Varying an antibody Fv against an AlpA family regulator

The starting design is an antibody Fv that sits against helices and connecting loops of its target, an AlpA family transcriptional regulator from Planctomycetota. All structures and binding effects described here are computed predictions, not experimental measurements.

Target: MAETLSPLMIDASEAARLIGVSKATWARMDSAGKVPAPVRLSAGCIRWRFAELSAWCAVGCPSRVEWEAANEQGGPPR

Starting design: VH: QVQLQQSGPELVRPGVSVKISCKGSGHTFTSIAAHWVRQSHVKSLEWIGVILLNIDFTNYNQRFKGKATMTVDKSSSTAYLELARLTSEDSAIYYCSRNSILTGGLLEYWGQGTTLTVSS VL: DIMLTQSPLSLPVSLGDQASISCRSSQGLVDSDGDTYLEWYLQKPGQSPKLLIYKASNRASGVPDRFSGSGSGTDFILKISRVEAEDLGVYYCFQSFDEILTFGGGTKLEIK

Co-folded model of the target and the binder:
């Protein structure tokens, strides 16, 4: 089952694979605000929450601005 | 299992446009990226570009900018490739390909191909 | 664009032979994460391409272990330890390192 094998935090390479684009393309989507903002764990350590990306896909992949606005209505940030 | 069904072969005159479709179906198909690839006698496989079904994002191989236009119909899980101002050099087999979260490769599922023949 | 150069263009073999196919990239395909973004595809006559190898050396699901990929940086090799009739067709390397994705020119594996 995907939920039992999914890591809590994934890097850009894994995020790109799940979406079906190259890592370089994912980086451009990130800088263009087309995907949820990453979590910075430390300097130079950027990750995405798998659960957040899954929820984002389930509602139709809104822009970062739209996604963040919806989450403010739904409660505190993760 | 996952299937990508492309529209049938096209025989057209130079100067017109054609629109090729690629519809996804099958179990647990979750990919949102659709890639287009052509195969000609002169240049074997060429990547045309990628379009995302749910995200307003496209990326074209520069060689095909102005020639190819990719669109999607999210409600039917269908990707489209439109080719404009056709010449005999556009005669090729055109493939769609989509990823699967079950593999590590980018081009896991391939349509059967759509043969385009441009004749005078 | 990253150019991939395959050799040989045609590789005649007898069944049971070992075969080696080379792919050279105009740029390194190893990212700062240590992964190598090179794939191998087989297109059998009359069929669509099928993934064989990803990240230079990982076999895709259902691919026999007689197929192996190796290499890093710019030089890559696909080896087939014992060629079978079902292995005949055209082999392509493919890079997923860049935003603009490219294929090698192909290597046709055929019977002598």
């Amino acid at each position: 089952m995907a939920e039992t094998l999914s890591p809590l935090m994934i890097d850009a390479s894994e995020a790109a694979r799940l979406i079906g684009v190259s890592k370089a393309t994912w980086a451009r989507m990130d800088s263009a605000g087309k995907v949820p903002a990453p979590v910075r764990l430390s300097a130079g350590c950027i990750r995405w929450r798998f659960a957040e990306l899954s929820a984002w896909c389930a509602v139709g992949c809104p822009s970062r601005v739209e996604w963040e606005a919806a989450n403010e209505q739904g409660g505190p940030p993760r | 299992q996952v299937q990508l069904q492309q529209s049938g072969p096209e025989l057209v005159r130079p100067g017109v446009s054609v629109k090729i479709s690629c519809k996804g179906s099958g179990h647990t198909f979750t990919s949102i990226a659709a890639h287009w690839v052509r195969q000609s006698h002169v240049k074997s496989l060429e990547w045309i570009g990628v379009i995302l079904l749910n995200i307003d994002f496209t990326n074209y191989n520069q060689r095909f900018k102005g020639k190819a236009t990719m669109t999607v119909d999210k409600s039917s899980s269908t990707a489209y490739l439109e080719l404009a101002r056709l010449t005999s050099e556009d005669s090729a087999i055109y493939y769609c390909s989509r990823n699967s979260i079950l593999t590590g490769g980018l081009l896991e599922y391939w349509g059967q191909g759509t043969t385009l023949t441009v004749s005078s | 664009d990253i150019m991939l150069t395959q050799s040989p263009l045609s590789l005649p073999v007898s069944l049971g032979d070992q075969a080696s196919i080379s792919c050279r990239s105009s740029q390194g395909l190893v990212d700062s994460d240590g992964d190598t973004y090179l794939e191998w595809y087989l297109q059998k006559p009359g069929q669509s391409p099928k993934l064989l190898i990803y990240k230079a050396s990982n076999r895709a699901s259902g691919v026999p272990d007689r197929f192996s990929g190796s290499g890093s940086g710019t030089d890559f090799i696909l080896k087939i330890s014992r060629v079978e009739a079902e292995d005949l067709g055209v082999y392509y390397c493919f890079q997923s390192f860049d935003e603009i994705l490219t294929f090698g020119g192909g290597t046709k594996l055929e019977i002598k």

Numbering is sequential along each chain, not by an antibody scheme. Binder residues are marked heavy or light, and unmarked residues belong to the target.

Heavy A33, H35, N99 and L106 gather around the target loop at G20, while heavy L52, I55 and F57 cover a largely nonpolar patch around M29. Acidic light-chain residues pair with K23 and R28. This is the initial working design, against which variants are judged until one improves on it.

The first variant changes heavy H to R at position 35, I to K at 55 and T to V at 103, and light L to I at 101. Heavy H35 hydrogen-bonds to the G20 backbone, heavy I55 rests on M29, W56 and C61, the heavy T103 backbone bonds to R17, and light L101 grazes S22. Predicted binding is far weaker. No reliable complex emerges, so the cause is uncertain, but new positive charges may suit neither the loop nor the nonpolar patch.

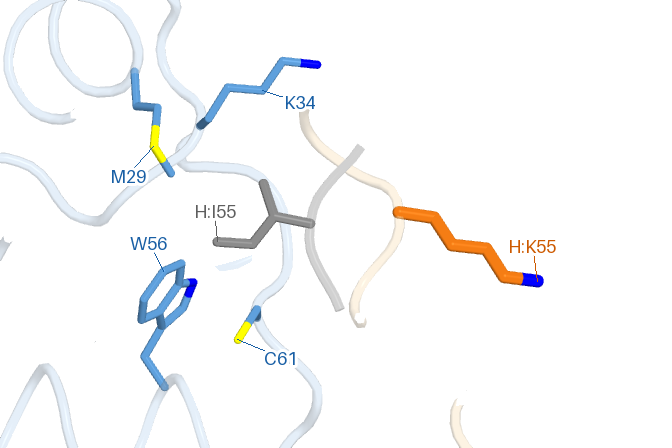
Heavy I to K at position 55 is laid onto the earlier pose, with the old side chain gray, the new orange, and target M29, K34, W56 and C61 blue. Dashes in these pictures mark polar contacts in a single prediction; some don't hold up in repeat predictions, and the text doesn't count them.

Another variant changes heavy I to L at position 55, F to Y at 57 and N to R at 59, and light D to N at 33. Beside heavy I55, heavy F57 covers T25, R28 and M29, and heavy N59 hydrogen-bonds to R28; light D33 pairs with K23. The set is predicted to be strongly deleterious, and its placement is uncertain. Putting arginine near R28 while removing a charge partner of K23 plausibly contributes.

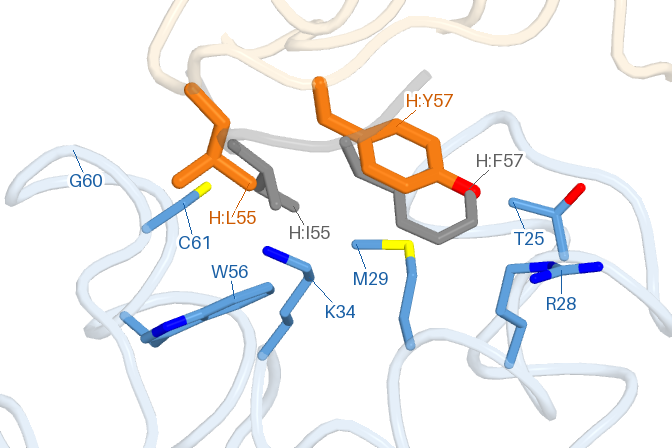
Heavy F to Y at position 57 and I to L at 55 appear with target T25, R28, M29, W56 and C61.

Next come heavy F to S at position 29, I to L at 32 and I to M at 55, with light E to D at 99. Heavy F29 has no lasting contact, heavy I32 touches I19, heavy I55 occupies the nonpolar patch, and light E99 meets A24 and R28. Predicted binding is about the same, and the working design stays. Leucine keeps I19, methionine adds K34, and aspartate retains the R28 salt bridge while bonding to T25. Lost contacts at heavy N54 and D56 may offset the gains.

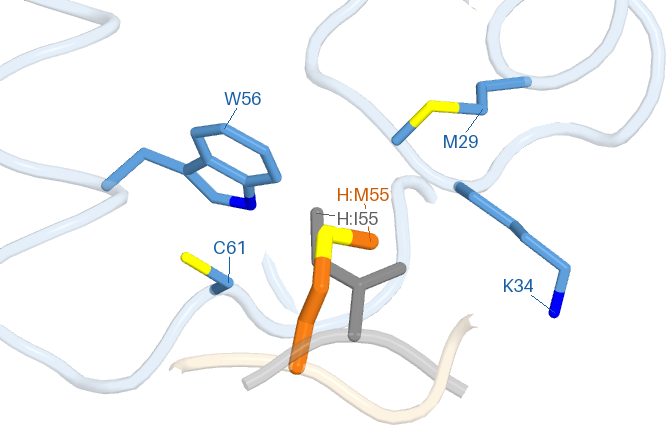
Heavy I to M at position 55 is shown with target M29, K34, W56 and C61.

Heavy N to I at position 54 and light Y to T at 37 replace residues that touch C61 and hydrogen-bond to S13, respectively. Predicted binding is weaker. Isoleucine reaches G60 and C61, but threonine loses S13, and light D31 loses its K23 salt bridge. These losses may outweigh new hydrogen bonds from light S32 and D35.

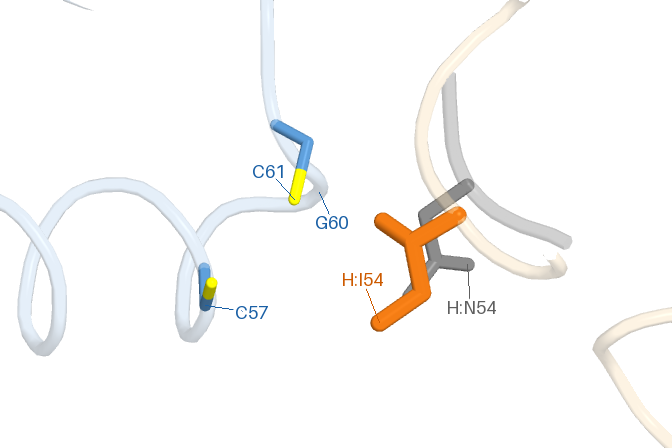
Heavy N to I at position 54 is shown with target C57, G60 and C61.

The following variant changes heavy N to T at position 99 and light D to Y at 31. The asparagine bonds to the R17 backbone and touches G20, and the aspartate pairs with K23. Together they are predicted to be deleterious. Threonine only brushes the target, heavy I101 loses its backbone bond to R17, and tyrosine meets K23 without a complementary charge. Either site could be responsible.

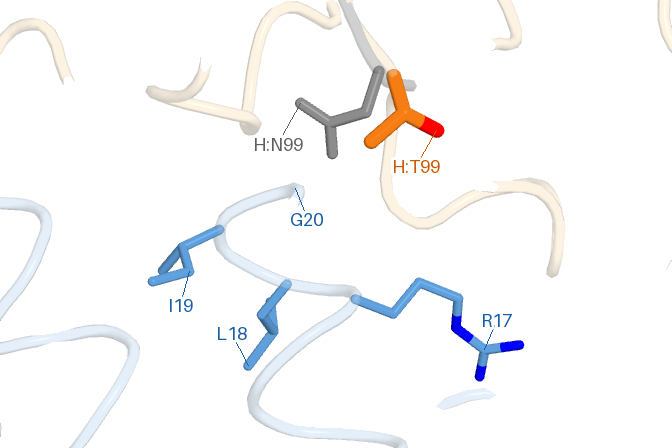
Heavy N to T at position 99 appears with target R17, L18, I19 and G20.

Heavy L to S at position 52 and S to T at 100 alter a leucine lying against I19 and M29 and a serine skimming R17. The result is weaker predicted binding. Threonine remains peripheral, whereas the new serine makes no lasting contact, and heavy N99 and I101 also lose contacts. Lost nonpolar packing is the likelier cause.

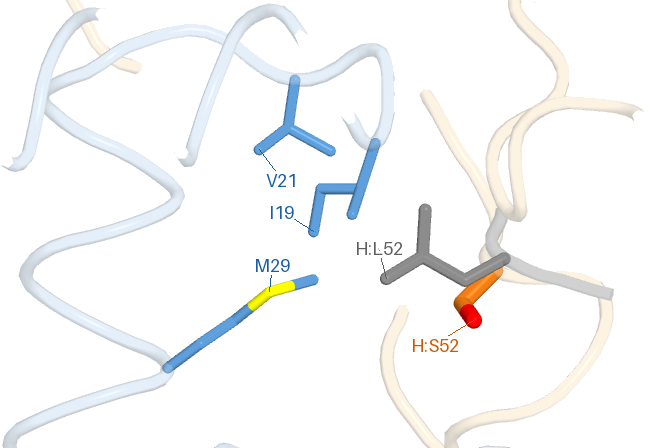
Heavy L to S at position 52 appears with target I19, V21 and M29.

Heavy I to Y at position 55, made alone, replaces the side chain on M29, W56 and C61. The substitution is predicted to be neutral and is not kept. Tyrosine holds C61 and trades the others for K34, suggesting some latitude in shape here.

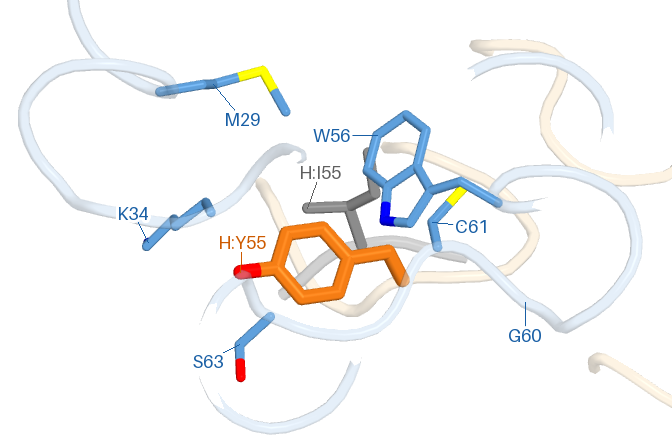
Heavy I to Y at position 55 is drawn with target M29, K34, W56, G60, C61 and S63.

Heavy I to L at position 32 returns, now with heavy G to L at 104. The isoleucine contacts I19, and the glycine scarcely reaches R17. Predicted binding is essentially unchanged, so neither is retained. The leucines only graze those same residues and probably bury little surface.

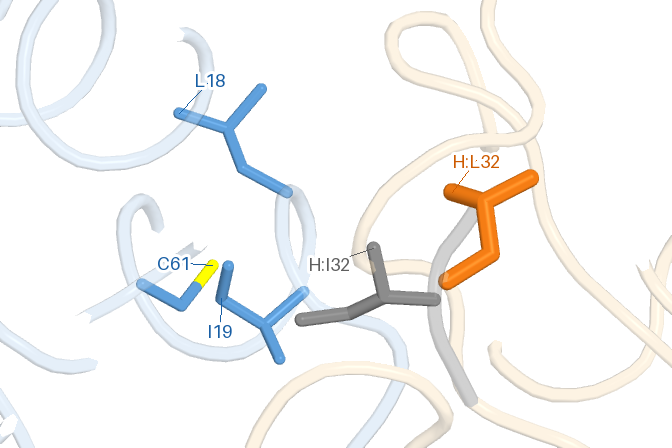
Heavy I to L at position 32 is drawn with target L18, I19 and C61.

Heavy T to S at position 103 removes a methyl group from a residue whose backbone bonds to R17. Predicted binding is stronger, and this becomes the working design. Serine keeps that bond, while heavy N99 shifts its hydrogen bond from the backbone of R17 to that of L18. The smaller side chain may let the loop settle better, though the contacts do not clearly explain the gain.

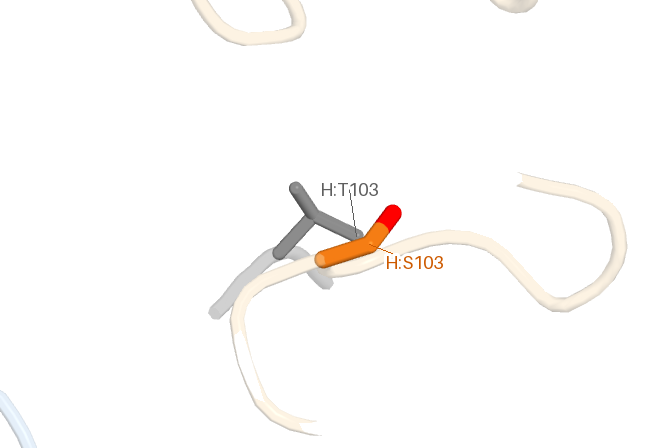
Heavy T to S at position 103 is shown, with no target residue near enough to draw.

Heavy I to M at position 55 is now paired with heavy L to M at 106. The isoleucine sits on the nonpolar patch, the leucine on G20 and V21. The pair is predicted to be beneficial, and both are carried forward. Heavy M55 adds K34 to M29, W56 and C61, and heavy M106 lies on V21 and S22. Elsewhere, heavy I32 gains a backbone bond to I19 and heavy D56 loses its K34 salt bridge. Flexible methionines may fit these surfaces better, but heavy M55 also appears in a neutral variant, and neither earns the credit alone.

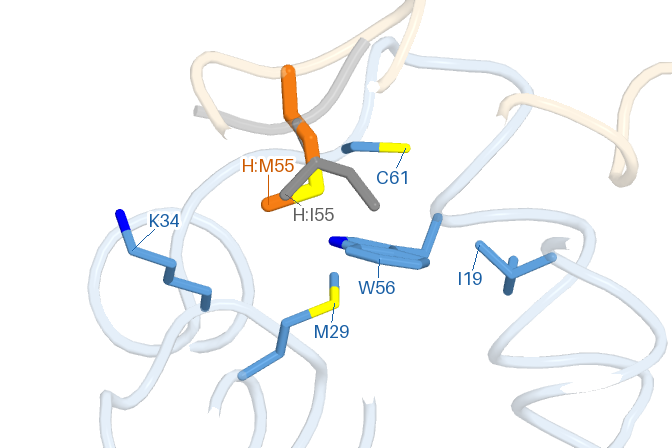
Heavy I to M at position 55 appears with target I19, M29, K34, W56 and C61.

A further variant changes heavy L to R at position 52, N to Y at 99, L to F at 102 and S to G at 103. Heavy L52 touches M29, heavy N99 and S103 hydrogen-bond to R17 in the current model, and heavy L102 brushes it. Predicted binding is much weaker, with no dependable pose. Charge at the nonpolar patch and a bulky ring beside G20 are plausible causes.

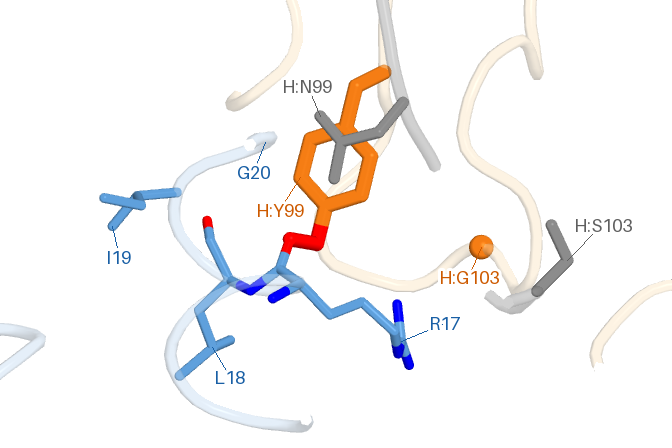
Heavy N to Y at position 99 and S to G at 103 appear with target R17, L18, I19 and G20.

Heavy I to L at position 32 and N to L at 54 come next, with light S to T at 96 and F to Y at 97. Heavy I32 meets I19 through packing and a backbone bond, heavy N54 touches G60 and C61, and the light residues skim S22 and A24, respectively. Predicted binding is stronger, and all four enter the working design. Heavy L54 rests on C57 and C61, heavy L32 keeps I19 without the backbone bond, and the light positions stay marginal. Heavy L52 regains I19, and heavy N99 its bond to L18. Better nonpolar packing may help, although no substitution is isolated.

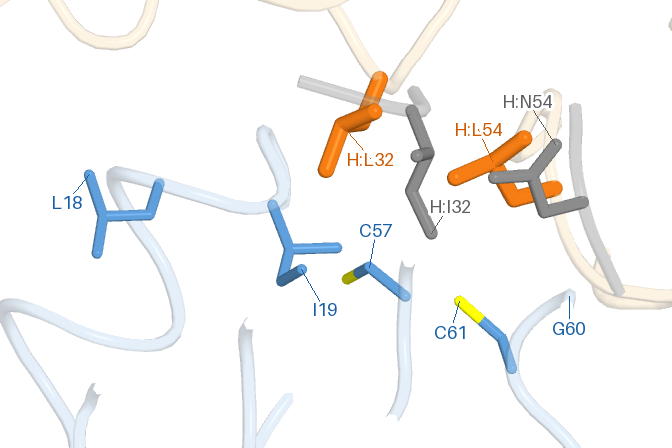
Heavy N to L at position 54 and I to L at 32 appear with target L18, I19, C57, G60 and C61.

Heavy F to S at position 29, on its own, changes a residue with no persistent target contact. It is predicted to be neutral and is left out. Serine also stays clear of the target, which probably explains the indifference.

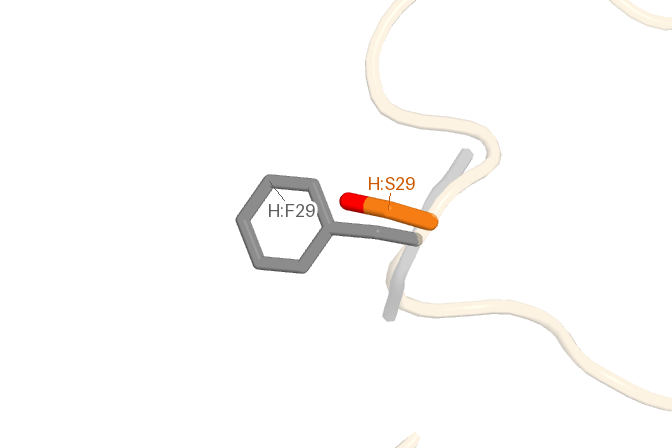
Heavy F to S at position 29 is shown, with no target residue within drawing range.

Heavy H to S at position 35 and light S to E at 32 replace a hydrogen-bond partner of G20 and a residue just reaching K23. Predicted binding hardly moves, and the working design stands. Serine gives up the G20 bond while glutamate forms a salt bridge with K23, so loss and gain may cancel.

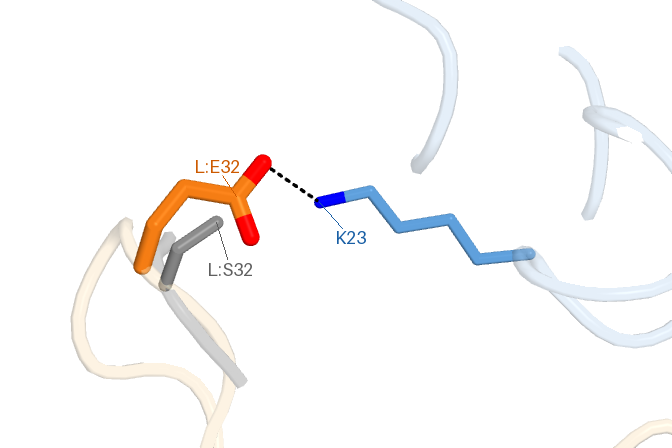
Light S to E at position 32 is drawn with target K23.

Heavy L to W at position 54 and light L to H at 101 exchange one leucine resting on C57 and C61 and another grazing S22. The combination is predicted to be strongly deleterious. Tryptophan meets G60 and C61 and histidine remains marginal, while the hydrogen bonds from heavy N99 to L18 and light D98 to S22 disappear. Either ring might disturb the fit, but the contacts do not fully explain so large an effect.

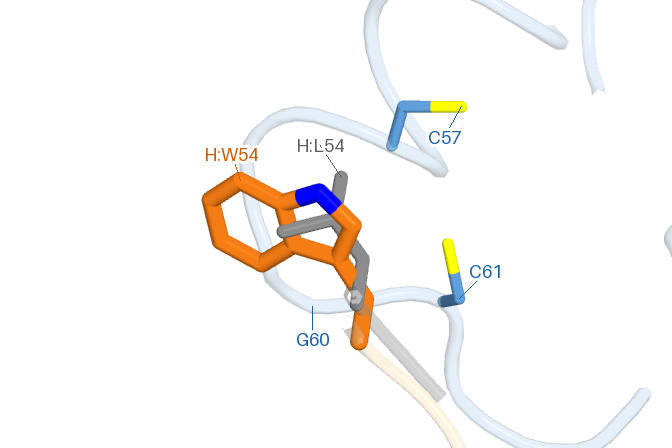
Heavy L to W at position 54 is drawn with target C57, G60 and C61.

The best design therefore carries heavy L32, L54, M55, S103 and M106 with light T96 and Y97. Its predicted binding is far stronger than that of the start, and its interface is modelled with confidence.

Final design: VH: QVQLQQSGPELVRPGVSVKISCKGSGHTFTSLAAHWVRQSHVKSLEWIGVILLLMDFTNYNQRFKGKATMTVDKSSSTAYLELARLTSEDSAIYYCSRNSILSGGMLEYWGQGTTLTVSS VL: DIMLTQSPLSLPVSLGDQASISCRSSQGLVDSDGDTYLEWYLQKPGQSPKLLIYKASNRASGVPDRFSGSGSGTDFILKISRVEAEDLGVYYCFQTYDEILTFGGGTKLEIK

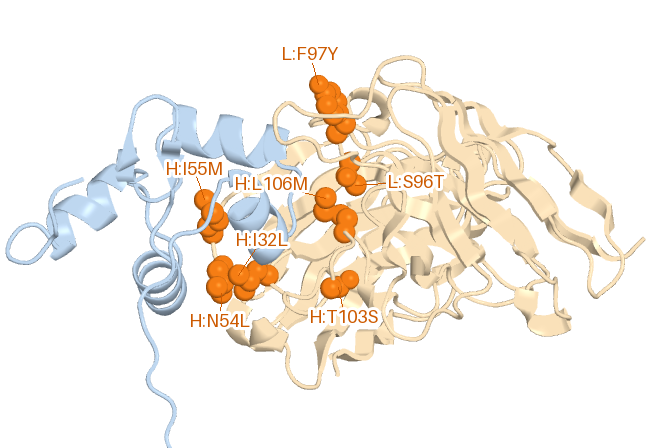
The final complex has the target pale blue, the binder pale orange and side chains differing from the start as orange spheres.

Against this target, the predictions favor nonpolar side chains at heavy positions 52, 54, 55 and 57, covering I19, M29, W56, C57 and C61, with some freedom of shape at heavy 55. Along R17 to S22, they favor hydrogen-bonding asparagine at heavy 99, small serine at heavy 103 and, in combination, methionine at heavy 106. They also favor acids at light 31, 33 and 99 facing K23 and R28, and tyrosine at light 37 reaching S13. On the evidence of combined substitutions, the changes to avoid are positive charge near the nonpolar patch or R28, a small polar residue at heavy 52, replacement of heavy N99, and tryptophan at heavy 54 together with histidine at light 101.